User: A lone phenylalanine sits among the charged strand residues of this site. The target is an alanyl-transfer RNA synthetases family profile domain-containing protein from the Terrabacteria group, possibly just one domain of it.

Target sequence: MTERLYLSDGSIDSFDATVQSVEENRIELDRTAFYVTGGGQPHDTGILKWNGVESPVEDVKTIDGRVWHQLGGDLPTEGTLVTGFIDRDRRHHMMRTHTAMHILCGVMWQRWQKVVTGGNMAALSGRMDFELDEFPEGFAQQIEELCNAEVAADRSVQISFLPLSEAVLDRDLIRTKVNLIPKSVSEIRVVDIVGLDKQADGGTHVASTGEVGRIEITKTESKGRGFKRVRFVLHDR

Starting minibinder, 74 residues: MSLEERVEAMIEAFRRAQKELGEDALPSTAFYRASKELGLSKEDPEVLKLIDEVSQQLGLDFEQFLIAFLNATQ

In silico complex, binder last:
């Protein structure tokens, strides 16, 4: 099983690892800092280096519970020590974007008691769906103003790992007390924008809402009966 | 109702939601809608197994589906 270094430290942009398996153009590592596609966040890109050879990492995904890195060039053999390098700027743009999505989740809940039903992101842009029959008057402007107020507040973004037994008791995180556990699940990773939004999440985030930059709502649209979409982009300012 | 039968019902509801949401439907939004349609409950002791199996059969992200379910049951 591959250890995912970004879960505990999103600032890691280079790492050493050992190749555990090679299949076609994909390799499995014992540990990785490359984000594995999930939660609406795309995988990282970057390179692997070994023995004077360099190969691009073009995709990182889970197949049957195993993490595979798809390489665009040469492949190392099983047992090879490699060094990986993440595209740091692209990763940081994803971290800003993912935190912006959580700001939007918190704003929608606090202002209108509406949940975001889905989301997807690229570097510095995203789209979020939510259950809403009709847009309130001035909705795009209100959302933009509220989200940027949260950026200006510079709220702390805190990551923690809670035992599942504690997480199910947390009224702000999981509202159910049902026993949700296969025995293999022991902890829930929690991303808490303090005072705004607290949810289970495996993605990468910035350390405070001020690091997100300026949020612009670029479009609002209907997505079938009772569902709406908001699209946004991020600016440095 | 067996877990297998429940998985099939969820997949069918998911497919209906995709069709109703249109060509660029987000899988998490479709799963949110399917969860509401079938009345999934966070008090259901098998719900995590159900979500895990559905996500595996659809080849989609368990985390996104879990989040969609949690949001659907708020």
């Amino acid at each position: 099983m591959t250890e995912r270094l970004y879960l505990s430290d999103g600032s890691i942009d280079s790492f050493d690892a050992t190749v555990q398996s090679v299949e076609e153009n994909r390799i499995e590592l014992d540990r990785t800092a490359f984000y594995v596609t999930g939660g609406g966040q795309p995988h990282d890109t970057g390179i692997l280096k070994w023995n004077g050879v360099e190969s691009p990492v073009e995709d990182v995904k889970t197949i049957d519970g195993r993490v595979w890195h798809q390489l665009g060039g040469d492949l190392p053999t099983e047992g090879t020590l490699v060094t990986g390098f993440i595209d740091r700027d692209r990763r940081h743009h994803m971290m800003r974007t993912h935190t912006a999505m959580h700001i939007l989740c918190g704003v929608m809940w606090q202002r209108w008691q509406k949940v975001v039903t889905g989301g997807n992101m690229a570097a510095l842009s995203g789209r979020m769906d939510f259950e809403l029959d009709e847009f309130p008057e001035g909705f795009a402007q209100q959302i933009e103003e509220l989200c940027n107020a949260e950026v200006a507040a510079d709220r702390s973004v805190q990551i923690s790992f809670l035992p599942l037994s504690e997480a199910v008791l947390d009224r702000d995180l999981i509202r159910t007390k049902v026993n949700l556990i296969p025995k293999s699940v022991s902890e829930i990773r929690v991303v808490d924008i303090v005072g705004l939004d607290k949810q289970a999440d495996g993605g990468t985030h910035v350390a405070s809402t001020g690091e997100v930059g300026r949020i612009e709502i670029t479009k609002t649209e209907s997505k079938g009966r009772g569902f709406k979409r908001v699209r946004f982009v991020l600016h440095d300012r | 109702m067996s877990l297998e039968e429940r998985v099939e019902a969820m997949i069918e509801a998911f497919r209906r939601a995709q069709k109703e949401l249109g060509e660029d439907a987000l899988p998490s939004t479709a799963f949110y809608r399917a969860s509401k349609e079938l009345g999934l409950s966070k008090e259901d002791p098998e719900v995590l197994k159900l979500i895990d199996e559905v996500s595996q059969q659809l080849g989609l992200d368990f985390e996104q589906f879990l989040i969609a379910f949690l949001n659907a049951t708020q």

What kind of evidence is there?

Reply: Every structure and binding outcome here is a computed prediction, and none comes from an experiment. Each design makes one or more swaps in the best binder so far, the incumbent, and is compared with it.

User: What does T29N do in the binder's second helix?

Reply: It underperforms in silico. Asparagine replaces threonine's hydroxyl and methyl groups with an amide, but neither design is placed reliably on the target, so contacts cannot explain the loss.

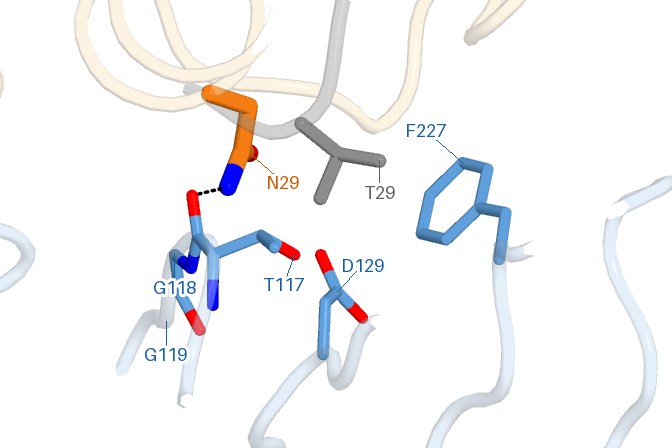
T29N near target T117, D129 and F227, with the old side chain gray, the new one orange and target residues blue. Dashes in these pictures mark polar contacts in a single prediction; the text goes by what most predictions agree on, which may be fewer bonds.

User: And E43G, in a loop?

Reply: Predicted affinity is about the same. Removing the acidic side chain leaves the binder's placement uncertain, and the starting design remains the incumbent.

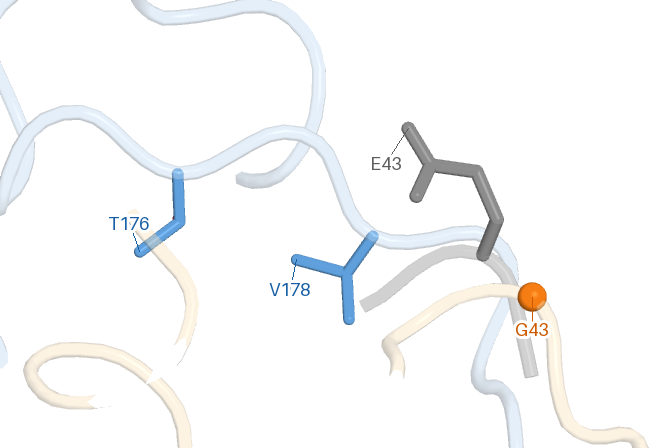
E43G with target T176 and V178.

User: What about I67D in the fourth helix?

Reply: The modelled interface improves, and this becomes the incumbent. The binder now adopts a definite pose, with its D67 grazing target R175. An acid may suit that positive neighbourhood better than isoleucine, though so light a contact is thin evidence.

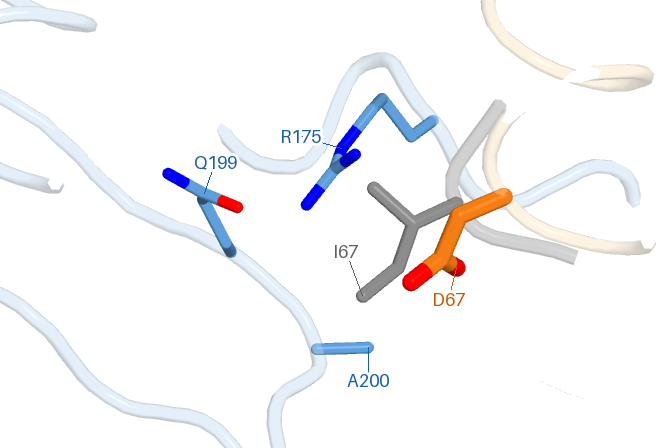
I67D with target R175, Q199 and A200.

User: How does Y32M+D61S fare?

Reply: It is far less likely to bind, by the model. In the incumbent, Y32 on the second helix lies against target T117, E131 and F227 and hydrogen-bonds to E131, while binder loop residue D61 bonds to the backbone of target G39. Methionine lacks the ring and hydroxyl, and serine is shorter and uncharged. Either could explain why no reliable pose remains.

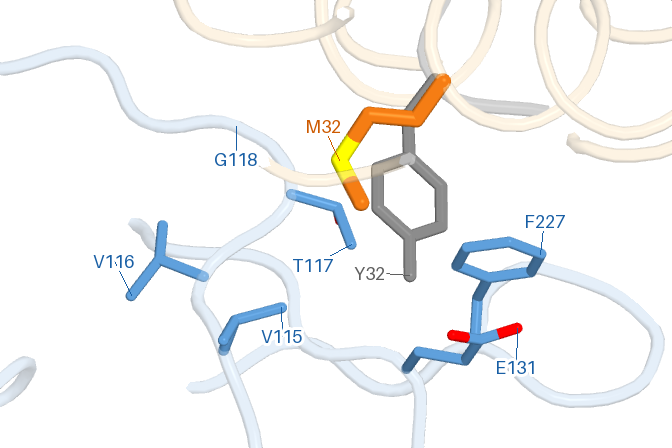
Y32M, laid onto the earlier design's pose, with target T117, E131 and F227.

User: What happens with S28N+R33E, both in the second helix?

Reply: Predicted affinity decreases. Binder S28 skims target T117, G118 and G119, and binder R33 rests on target F227, whereas the variant has no settled placement. Crowding at 28 or charge reversal at 33 could be responsible.

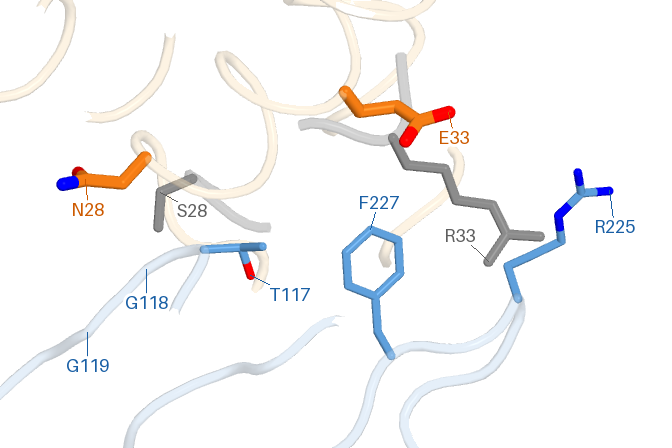
S28N+R33E with target T117, G118, G119 and F227.

User: And T29Y?

Reply: It underperforms in silico, and the pose becomes uncertain. Binder T29 hydrogen-bonds to target T117 and D129, pairs backbone to backbone with T117, and nestles against target F227. Since asparagine also does worse here, the position seems to need threonine's compact shape and closely held hydroxyl.

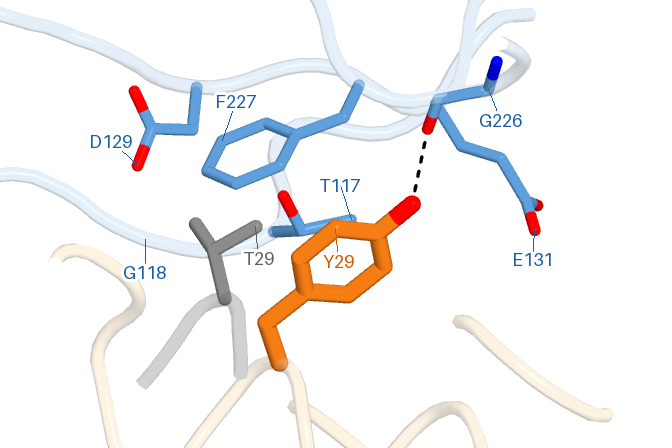
T29Y with target T117, D129 and F227.

User: What comes of S28H+D67E?

Reply: The modelled interface deteriorates sharply. The incumbent's S28 only brushes target T117 through G119, as its D67 does target R175, yet with both enlarged the binder cannot be placed with confidence. Space may be tight, but neither swap is isolated.

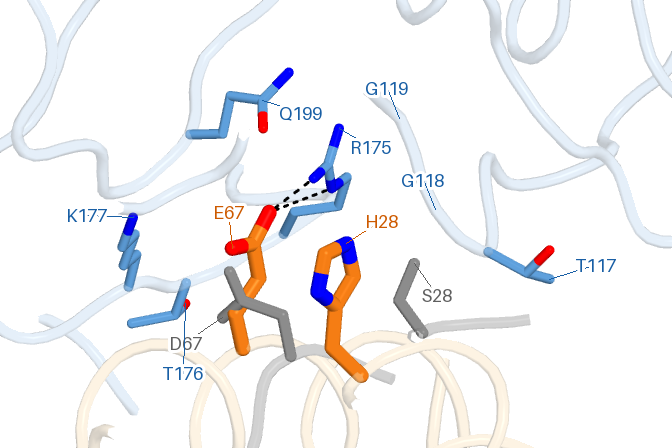
S28H+D67E with target T117, G118, G119 and R175.

User: How about D61T+Q74Y?

Reply: Predicted affinity decreases greatly, and no dependable pose survives. In the incumbent, D61 bonds to the backbone of target G39, and the terminal Q74 lightly meets target V115 and R175. Both designs that replace D61 fare badly, hinting that its bond matters, although each carries another swap.

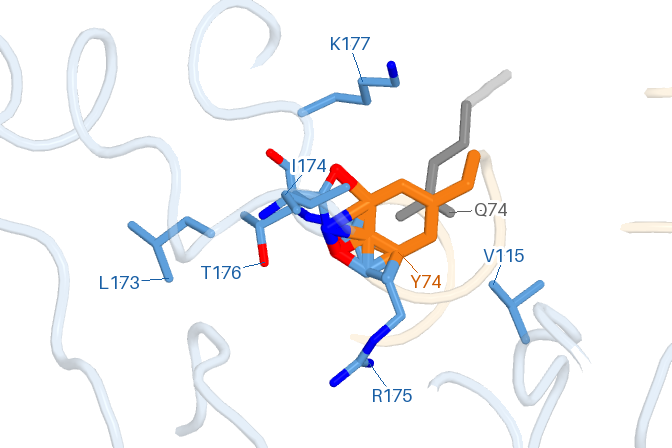
Q74Y with target V115, I174 and R175.

User: What does L21Q do in the first helix?

Reply: It performs about level in silico and is not kept. Leucine leans on target K223 and F227, while glutamine hydrogen-bonds to target R229 and, through its backbone, to K223. Binder E23 gains a backbone bond to K223, and binder L26 and Y32 gain packing on target R229 and V115 respectively. However, binder D24 loses its salt bridges to K223 and R229, so gains and losses plausibly cancel.

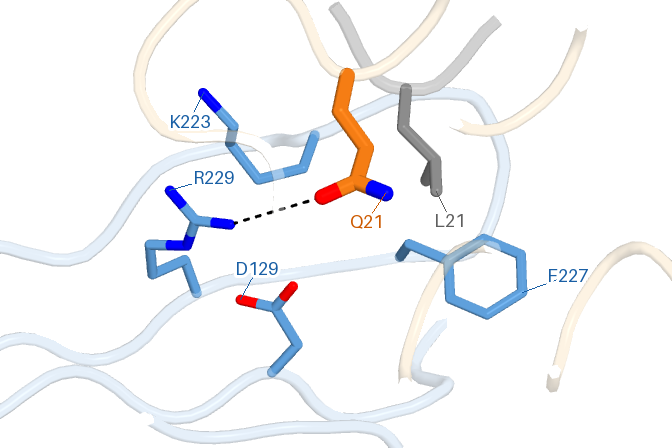
L21Q with target K223, F227 and R229.

User: And E43W?

Reply: The design is less likely to bind, by the model. Binder E43 has no lasting contact with the target, and glycine there makes little difference in the starting design. The contacts do not explain why tryptophan unsettles the pose.

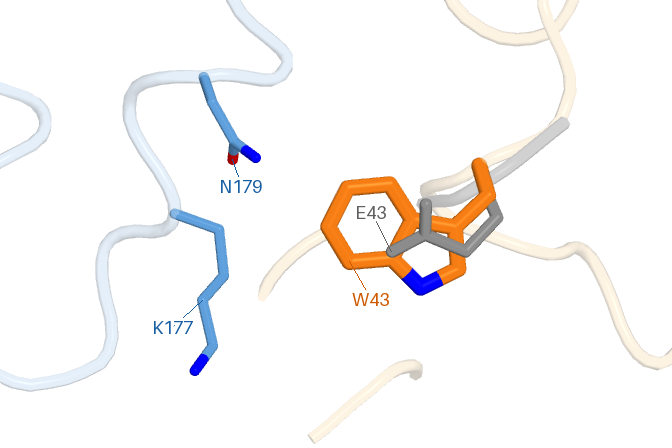
E43W with target K177 and N179.

User: What about S28G+R33K?

Reply: It outperforms the incumbent in silico and takes its place. Binder G28 still grazes target T117 and G118, binder K33 keeps the packing on target F227, and binder L26 now reaches target R229. Glycine may let the helix sit closer, consistent with the losses in designs with larger residues there, while lysine preserves the positive charge. The credit belongs to the pair.

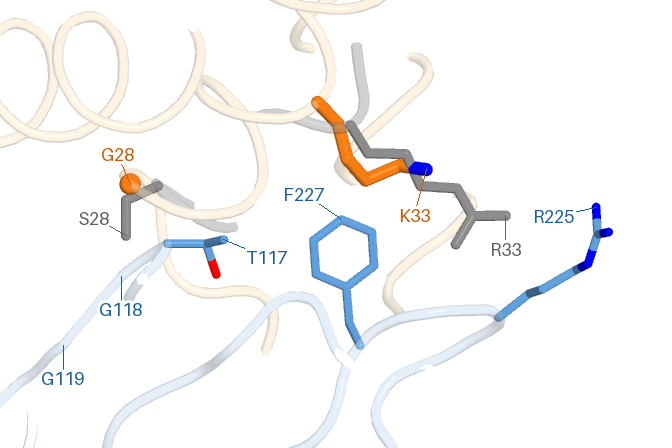
S28G+R33K with target T117, G118 and F227.

User: How does K36Q+E43Q do?

Reply: The modelled interface deteriorates. Binder K36, on the second helix, forms a salt bridge with target E131, whereas neutral glutamine only skims target E131 and F227. Position 43 has no steady contact either way, so the lost charge pair is the likelier cause.

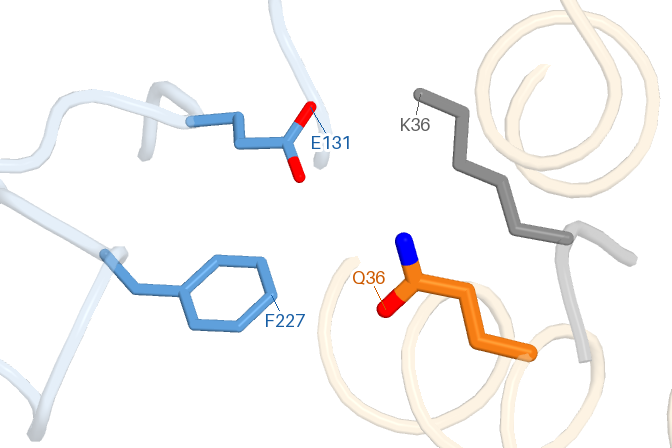
K36Q with target E131 and F227.

User: And L21P+Q74K?

Reply: It underperforms badly in silico, with no trustworthy pose. Proline may distort the first helix and forfeit leucine's packing on target K223 and F227. Lysine also puts a positive charge where binder Q74 brushes target I174 and R175, and the two effects cannot be separated.

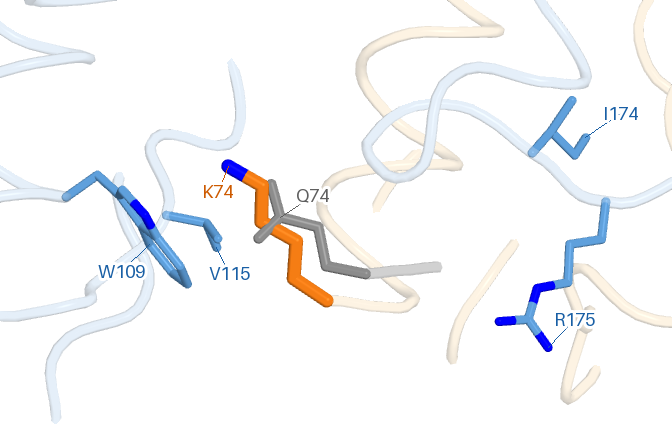
Q74K with target V115, I174 and R175.

User: What happens with F14Y+L70A?

Reply: Predicted affinity increases greatly, making this the incumbent. Position 14, in the first helix, has no steady target contact before or after. In the fourth helix, L70 lies against target T176, whereas A70 meets target K177. Binder E63 gains a salt bridge to K177, and binder L66 settles against target K177 and L180. The smaller alanine may let this helix seat better, though Y14 could contribute indirectly.

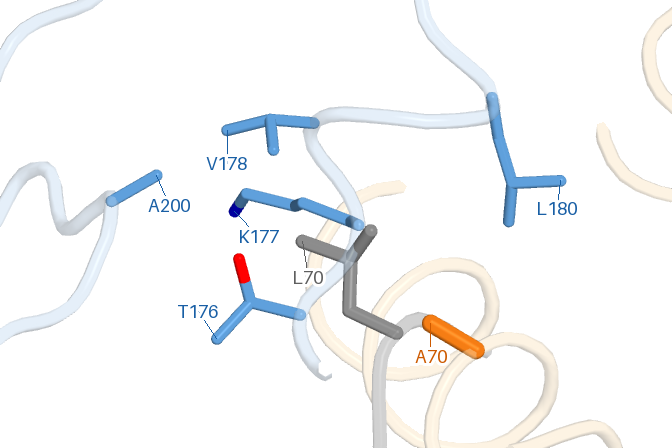
L70A with target T176, K177 and L180.

User: What about A25S, in the loop after the first helix?

Reply: Predicted binding is essentially unchanged, so the incumbent stays. Either residue only grazes target R229. Binder Q74 loses a hydrogen bond to the backbone of target R175, at no evident cost.

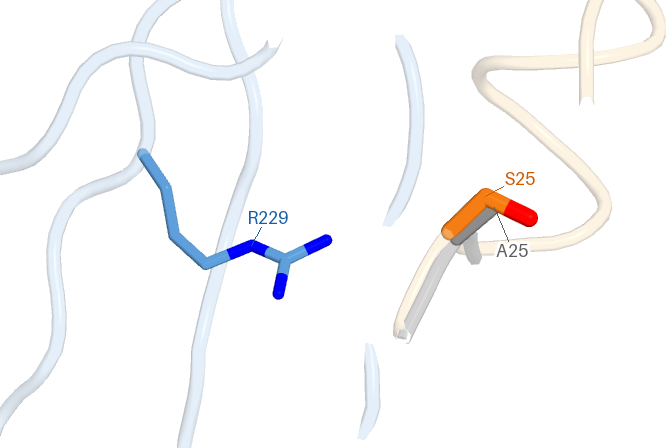
A25S with target R229.

User: And L26V, next door?

Reply: The design is much less likely to bind, by the model. Leucine spans target G118, G119, R127, D129 and R229, but the shorter valine misses D129 and R229. Binder Q74 also loses its bond and packing with target R175. Because A25S sheds that bond harmlessly, leucine's reach looks the more important factor.

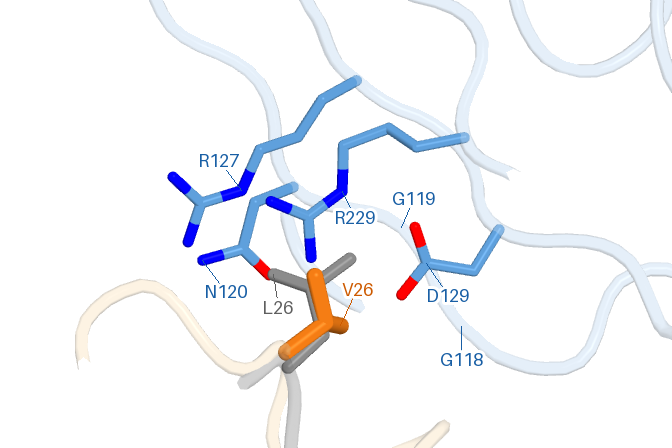
L26V with target G118, G119, R127, D129 and R229.

User: How does E46Q fare in the third helix?

Reply: The modelled interface holds steady, and the swap is not carried forward. Neither the acid nor the amide engages the target consistently.

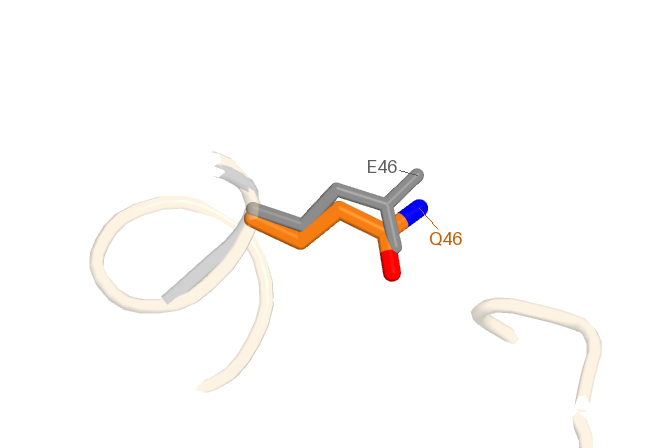
E46Q, with no target residue close enough to be drawn.

User: And Q56K, in the same helix?

Reply: It roughly ties in silico, leaving the incumbent in place. Neither side chain has a stable partner on the target, which probably makes the added charge unimportant.

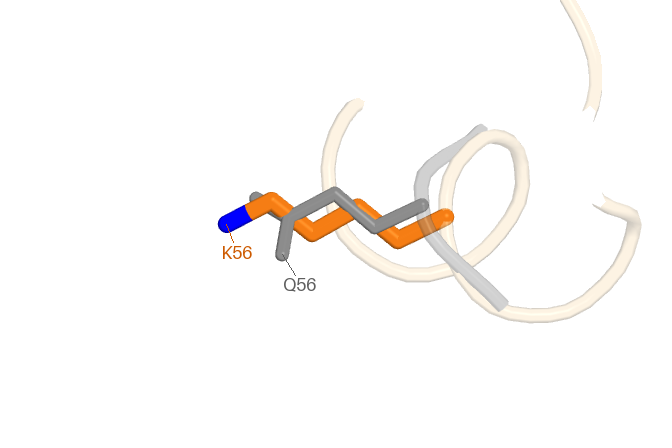
Q56K, with no target residue near enough to be drawn.

User: Which design is best overall?

Reply: The one carrying F14Y+S28G+R33K+I67D+L70A. It far outperforms the start in silico and has a confidently predicted interface.

Final sequence: MSLEERVEAMIEAYRRAQKELGEDALPGTAFYKASKELGLSKEDPEVLKLIDEVSQQLGLDFEQFLDAFANATQ

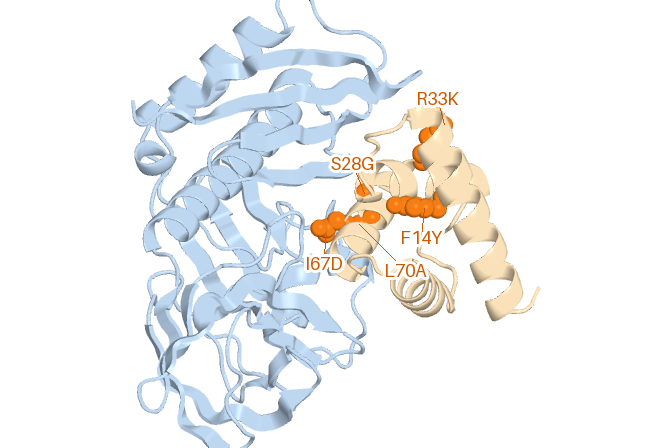
The whole final complex, with the target pale blue, the binder pale orange and side chains that differ from the start as orange spheres.

User: What does this target want from a binder?

Reply: The predictions favor surrounding target F227 with binder L21, T29, Y32 and K33, while satisfying the charges nearby. That means a compact threonine at 29 bonding to target T117 and D129, and a tyrosine at 32 and lysine at 36 for target E131. Binder D24 pairs with target K223, R229 and R231, and position 26 needs leucine's reach across the strands.

Along the fourth helix, they favor acids at 63 and 67 for target K177, a small alanine at 70, and hydrophobic residues at 66 and 69 against target L180, joined by binder L48 from the third helix. Binder D61, Q64, N71 and Q74 add hydrogen bonds to the target's backbone.

They disfavor shortening 26 or enlarging 29. On the evidence of paired swaps, they also disfavor bulk at 28, an acid at 33, proline at 21, and giving up binder Y32, K36 or D61. Modest swaps at 25, 43, 46 and 56 offer little predicted gain, and tryptophan at 43 is best avoided.